Mutating a nanobody against a DUF86 domain-containing protein

The starting design is a 116-residue nanobody (VHH) that sits against a patch of helices and loops on its target, a DUF86 domain-containing protein. Every structure and binding outcome here comes from prediction, and none from measurement.

Target sequence: MAIDKNLIKAKLEELKTAIRKIENMDLTMEMILGDEDIQDLIDRRMQIAIESCIDISTHLSAGLELPRKEYASDVFLLLGENNILSNDIARKMAGAVGLRNILVHEYAEIDYKLAYSDLEAKLKDLKTFGRETIEFLEKH

Starting design: EVQLVESGGGLVQAGGSLRLFCAASGFTIYETFIAWLRQAPGKRREWVALIFNEYFPLYADSVKDRFTISRDNAKNTVSLQMNSLKPEDTAIYFCARPESGGKYLWGQGTQVTVSS

Folding the sequences together gives this model.
Amino acid sequence: MAIDKNLIKAKLEELKTAIRKIENMDLTMEMILGDEDIQDLIDRRMQIAIESCIDISTHLSAGLELPRKEYASDVFLLLGENNILSNDIARKMAGAVGLRNILVHEYAEIDYKLAYSDLEAKLKDLKTFGRETIEFLEKH
Amino acid sequence: EVQLVESGGGLVQAGGSLRLFCAASGFTIYETFIAWLRQAPGKRREWVALIFNEYFPLYADSVKDRFTISRDNAKNTVSLQMNSLKPEDTAIYFCARPESGGKYLWGQGTQVTVSS
Repeated sequence: MAIDKNLIKAKLEELKTAIRKIENMDLTMEMILGDEDIQDLIDRRMQIAIESCIDISTHLSAGLELPRKEYASDVFLLLGENNILSNDIARKMAGAVGLRNILVHEYAEIDYKLAYSDLEAKLKDLKTFGRETIEFLEKH
Repeated sequence: EVQLVESGGGLVQAGGSLRLFCAASGFTIYETFIAWLRQAPGKRREWVALIFNEYFPLYADSVKDRFTISRDNAKNTVSLQMNSLKPEDTAIYFCARPESGGKYLWGQGTQVTVSS
């Protein structure tokens, strides 16, 4: 299977848009904790961002004919092992899978402070994933 | 049978350290959330720490920088290293697997008592 660069570029635009929408909210932890509508928006936008990255990583792995992995976090780690992503970003993206799983499950007592305690850093990691993906595509 | 069993609790002086263990059987902890919660006398259970994988641990503010959650996939265990213990850390500590619909698989709990 070959890499479909147009598919990846479309997913990168979804990622960029989701990140921009979160950043435009100018969120503080107080806003997140105090407003269920804000919680719904950030949850959905973060879920879209992380799922776009998962879709990109799955497509890259398949297009490069890398070993199939059952878990999304292992796909990111495999891309790091194969120098498609830096190891640092591969590991941070493996952690982002944990956040996605919180967002898609109904864990009644998960504190939003726990989930979003480092939102700015998480957004930076997603941006860096996007940049490294673009750099890989430009060289291949 | 799916179960979680806590161990490692005990009596410790303030400022001391203790390591708790949570052994899982009947399922793999790989890519599964495991949490530590605690319940002090007369209080509600509260979240202490949560781990999905080594790249996604979370901590309650009250224990951040003092407690470390980690996992050992080969032993199918999660541990909680507790440093700089305070009397207010006295509680029964539980490990739990959060499940869909707000349900949890709970362990029996292990008592931690911190003397002043």

Residues are numbered sequentially along each chain, not by an antibody scheme.

The binder's CDR2 lies along a helical stretch of the target. Its Phe52 rests on target Val97 and Gly98, and its Phe56 covers Gly95, Gly98, Leu99 and Ile102. Binder Asn53 hydrogen-bonds to the backbone of target Ala94, binder Tyr55 fits against Leu77, Arg91 and Ala94, and binder Leu58 meets Leu114.

In CDR1, Tyr30 and Glu31 both lean on target Tyr71. Tyr30 hydrogen-bonds to target Asp74, while Glu31 bonds to target Ser73 and sits near the like charge of Asp74. Binder Phe33 spans target Gly98, Asn101, Ile102 and Tyr107, the last of which also touches Pro98 of CDR3. From the framework, Trp47 contacts target Glu109 and Ile110, and Asp61 forms a salt bridge with target Lys113.

1. Should F33E be made, recognition of the target is predicted to deteriorate sharply. Binder Phe33 lies against target Gly98, Asn101, Ile102 and Tyr107, an uncharged patch. The glutamate candidate cannot be placed reliably, so its contacts are unknown. A likely difficulty is the cost of burying a carboxylate with no positive partner. The starting design remains the best design so far.

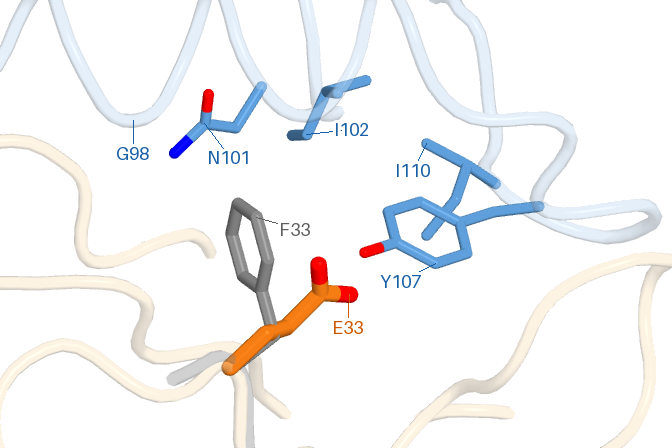
F33E laid onto the earlier design's pose, with the old side chain gray, the new one orange, and target Gly98, Asn101, Ile102 and Tyr107 blue. Only one of the repeated predictions is pictured each time, with dashes for its possible hydrogen bonds; the text goes by what most predictions agree on, which may be fewer bonds.

2. Under F56L, the modelled interface becomes weaker than that of the best design so far. Leucine at this CDR2 position keeps target Gly95 and Leu99 but no longer reaches Gly98 or Ile102. Glycines leave a shallow stretch on a helix, which a flat ring probably covers better than a smaller, branched side chain. Binder Glu31 also ceases to sit near target Asp74, but any relief from repulsion is not enough, and Phe56 stays.

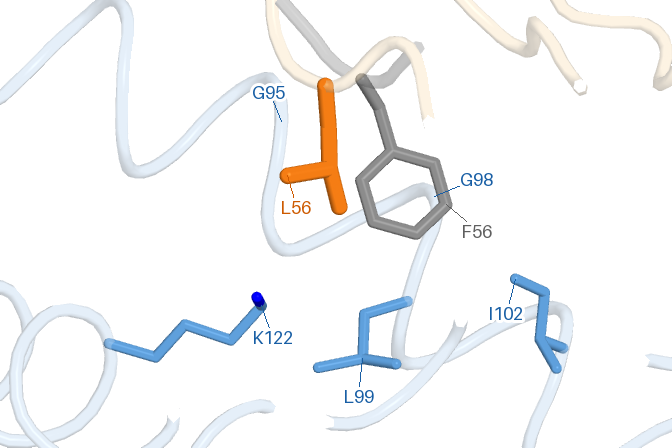
F56L beside target Gly95, Gly98, Leu99 and Ile102.

3. This candidate carries Y104E, which is predicted to underperform the best design so far in binding the target. Tyr104, in CDR3, only grazes target Ala108 and Glu109. The glutamate touches and hydrogen-bonds to target Tyr107, but the binder as a whole docks differently. The new bond therefore belongs to another arrangement and cannot be counted as an addition to the old interface. The mutation is dropped.

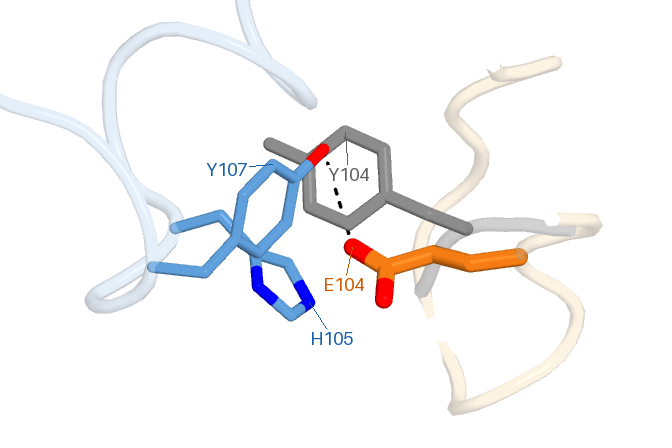
Y104E near target His105 and Tyr107, with the old binder laid onto the new pose.

4. Following Y55W, the binder is expected to bind far less tightly than the best design so far. Tyr55 in CDR2 nestles against target Leu77, Arg91 and Ala94, whereas the tryptophan candidate finds no dependable placement. Both residues are aromatic, so the larger fused ring may simply be the wrong shape for this site. Tyr55 is retained.

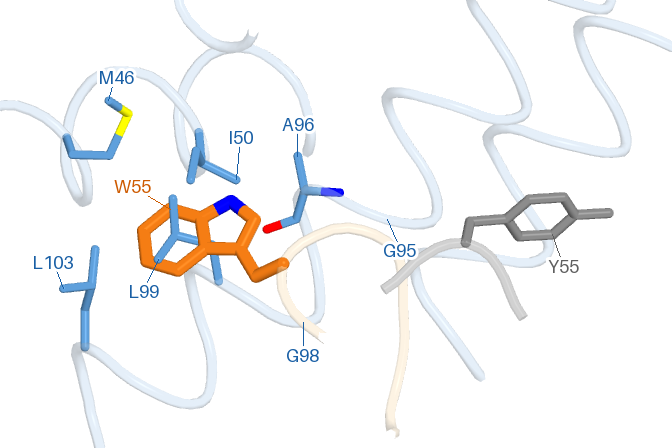
Y55W laid onto the earlier design's pose, with target Met46, Ile50, Gly95, Leu99 and Leu103 among the residues drawn.

5. Should Y104F be made, predicted recognition falls far below that of the best design so far. The binder again shifts its pose, and Phe104 lies against target Ile102 where the tyrosine brushed Ala108 and Glu109. Since neither a bare ring nor an acid replaces it, Tyr104 may help hold CDR3 in shape. Its faint target contacts do not explain so large a loss. The tyrosine stays.

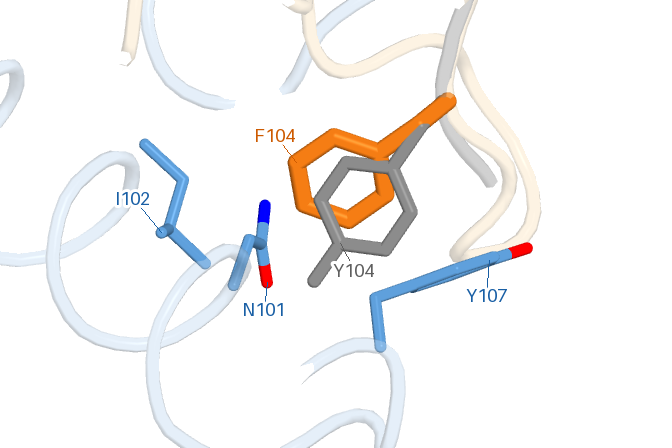
Y104F near target Asn101, Ile102 and Tyr107, with the old binder laid onto the new pose.

6. Under Y30F, the computed interface becomes much weaker. In the best design so far, binder Tyr30 rests on target Tyr71 and Asp74 and hydrogen-bonds to the aspartate. Phenylalanine keeps the ring and lacks only the hydroxyl, yet no convincing complex emerges. This suggests that a bond from the hydroxyl to Asp74 helps anchor CDR1. The mutation is set aside.

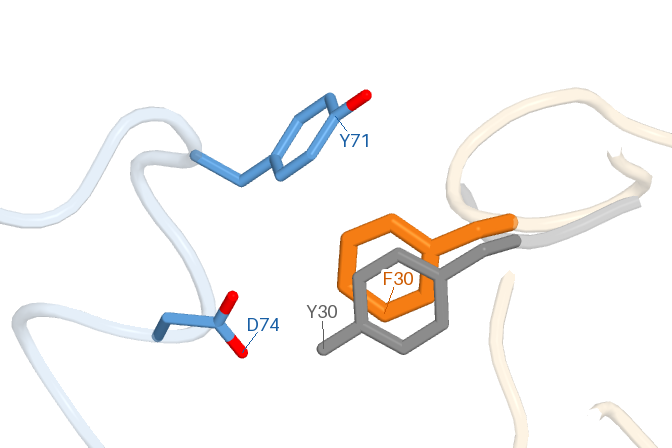
F30 of the Y30F candidate laid onto the earlier design's pose, beside target Tyr71 and Asp74.

7. Here the binder carries F56V, which in prediction greatly underperforms the best design so far. The position of the binder becomes uncertain, leaving no new contacts to read. Valine is short and branches next to the backbone, so it probably cannot stretch across target Gly95, Gly98, Leu99 and Ile102 as the ring does. Phe56 is kept.

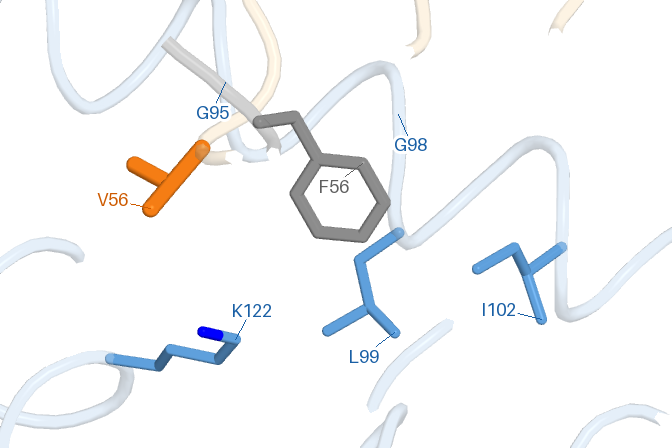
F56V laid onto the earlier design's pose, facing target Gly95, Gly98, Leu99 and Ile102.

8. Following F56N, the binder is predicted to hold the target much less tightly than the best design so far, and it has no trustworthy docked position. Asparagine offers a small polar amide to a surface made of target glycines, Leu99 and Ile102. It would presumably give up both nonpolar coverage and its own hydration, with little in return. The candidate is discarded.

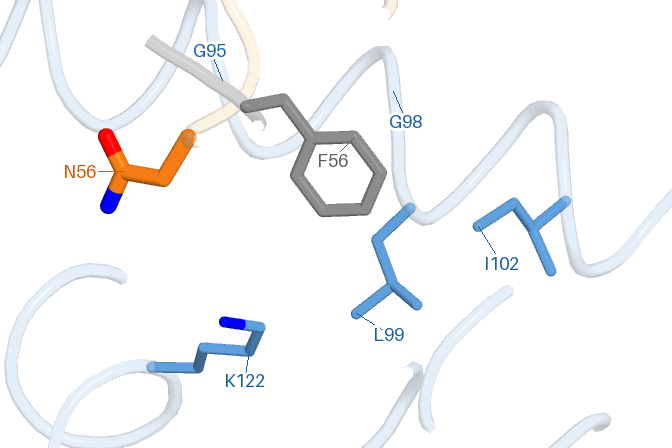
F56N laid onto the earlier design's pose, next to target Gly95, Gly98, Leu99 and Ile102.

9. Should F56I be made, recognition is expected to deteriorate severely. Isoleucine is strongly hydrophobic, yet it yields no reliable complex where binder Phe56 covered the target helix from Gly95 to Ile102. Taken with leucine, valine and asparagine, this implies that reach and flatness matter here as well as hydrophobicity. The starting design is still the best design so far.

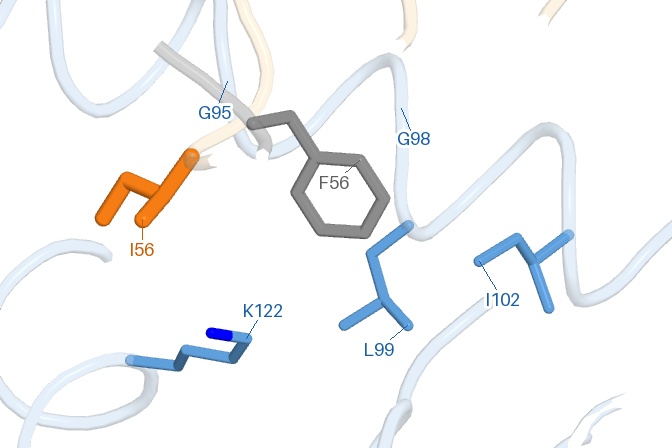
F56I laid onto the earlier design's pose, with target Gly95, Gly98, Leu99 and Ile102.

10. Under F52Y, the modelled interface becomes stronger than that of the best design so far. The CDR2 ring still rests on target Val97 and Gly98, and the residue now also hydrogen-bonds to target Asn101. The gain plausibly comes from the added hydroxyl reaching a polar partner while the existing packing is preserved. F52Y is carried forward.

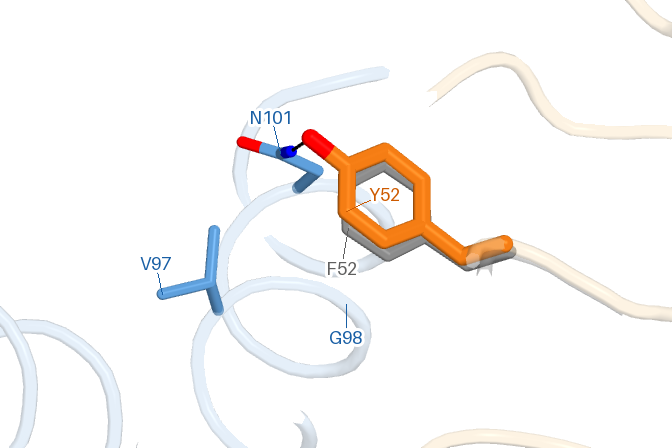
F52Y beside target Val97, Gly98 and Asn101.

11. This candidate adds F33T and is predicted to outperform the best design so far, which has F52Y alone. Threonine gives up the ring's contacts with target Gly98 and Ile102, keeps Tyr107, and hydrogen-bonds to Asn101. Its neighbours adjust: binder Leu50 now meets target Ile102, and binder Tyr52 trades its hydrogen bond to Asn101 for packing against it. A small, neutral hydrogen-bonding residue seems to suit this spot where charged glutamate does not. The best design so far now holds F52Y+F33T.

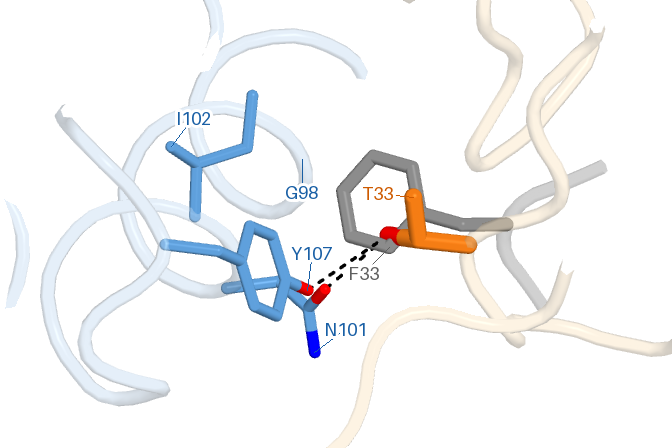
F33T among target Gly98, Asn101, Ile102 and Tyr107.

12. Following P98L, the binder is computed to bind less tightly than the best design so far. Leucine in CDR3 touches target Tyr107, as proline does, but target Asn101 loses both its hydrogen bond to binder Thr33 and its packing with binder Tyr52. Extra bulk or a freer backbone may unsettle that neighbouring arrangement. Pro98 stays.

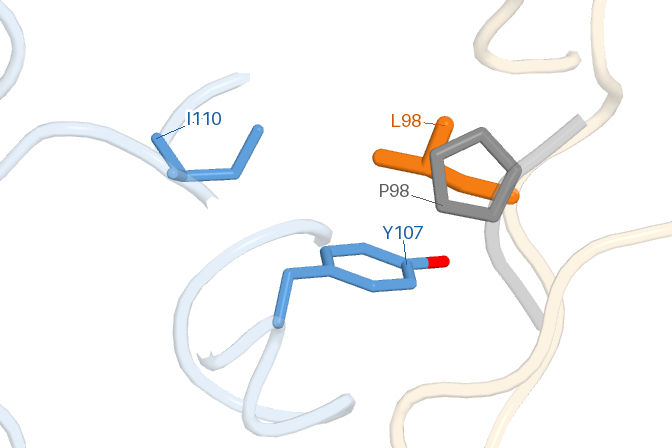
P98L beside target Tyr107 and Ile110.

13. Should E54D be made, predicted recognition deteriorates relative to the best design so far. Neither glutamate nor aspartate at this binder position keeps a steady hold on the target, so contacts do not explain the result. The shorter acid might alter the CDR2 turn that presents Asn53, Tyr55 and Phe56, though that is conjecture. Glu54 is retained.

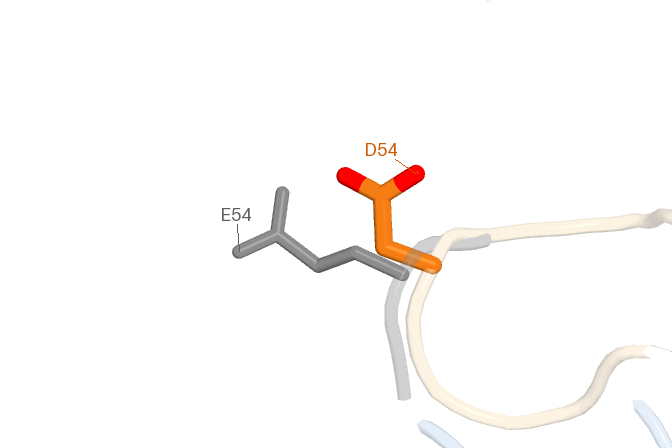
E54D, with no target residue close enough to be drawn.

14. Under G101S, the modelled interface is neither clearly stronger nor clearly weaker. Gly101 in CDR3 only skims target Glu106, and serine makes no lasting contact, consistent with a position at the margin of the interface. The best design so far keeps its glycine.

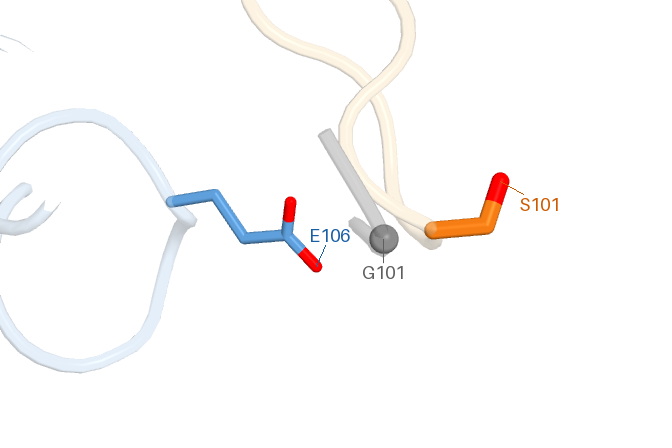
G101S near target Glu106.

15. Here the binder carries L58F, which is predicted to fall far short of the best design so far. Binder Leu58 touches target Leu114, and phenylalanine keeps that contact while also reaching Ile102. The contacts alone do not account for the loss. One possibility is crowding, since binder Leu50 and Phe56 already lie against Ile102. The mutation is not kept.

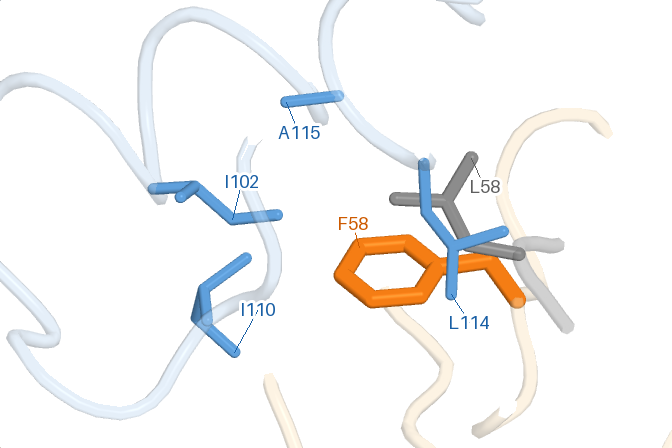
L58F beside target Ile102, Ile110, Leu114 and Ala115.

The best design overall carries F33T+F52Y. It is predicted to bind far better than the starting design, with moderate confidence in the modelled interface. In that model, binder Ser100 also hydrogen-bonds to target His105, and binder Trp47 is no longer among the contacts. Neither difference is traced to a particular mutation.

Final design: EVQLVESGGGLVQAGGSLRLFCAASGFTIYETTIAWLRQAPGKRREWVALIYNEYFPLYADSVKDRFTISRDNAKNTVSLQMNSLKPEDTAIYFCARPESGGKYLWGQGTQVTVSS

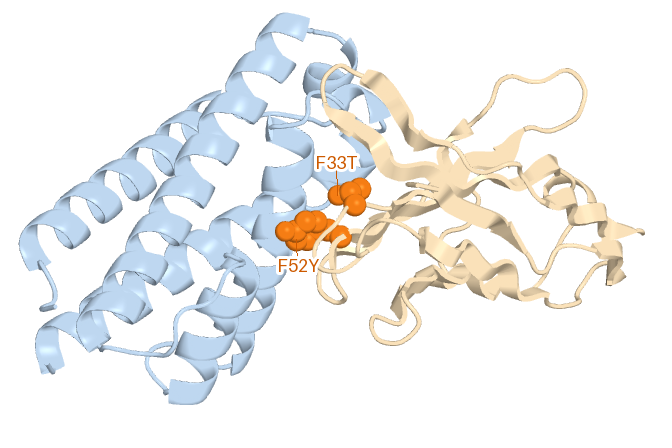
The whole final complex, with the target pale blue, the binder pale orange, and the side chains changed by F33T+F52Y as orange spheres.

For this target, the predictions favor a binder that covers the helix around target Gly95 and Gly98 with flat rings and gives target Asn101 a neutral hydrogen-bonding partner. On the binder, that means phenylalanine at 56, tyrosine at 52 and a small polar threonine at 33, with Leu50 against target Ile102. Around this core, they favor Tyr30 bonding to target Asp74, Tyr55 against target Leu77, Arg91 and Ala94, compact Pro98 on target Tyr107, and Leu58 on target Leu114. The hydrogen bond from binder Asn53 and the salt bridge from binder Asp61 appear in both the starting and final models, but their contribution is untested.

The predictions disfavor an acid at binder position 33, aliphatic or small polar residues at 56, loss of the hydroxyl at 30, and the bulkier replacements tried at 55, 58 and 98. They also favor leaving binder Glu54 and Tyr104 in place, even though these residues make little or no contact with the target.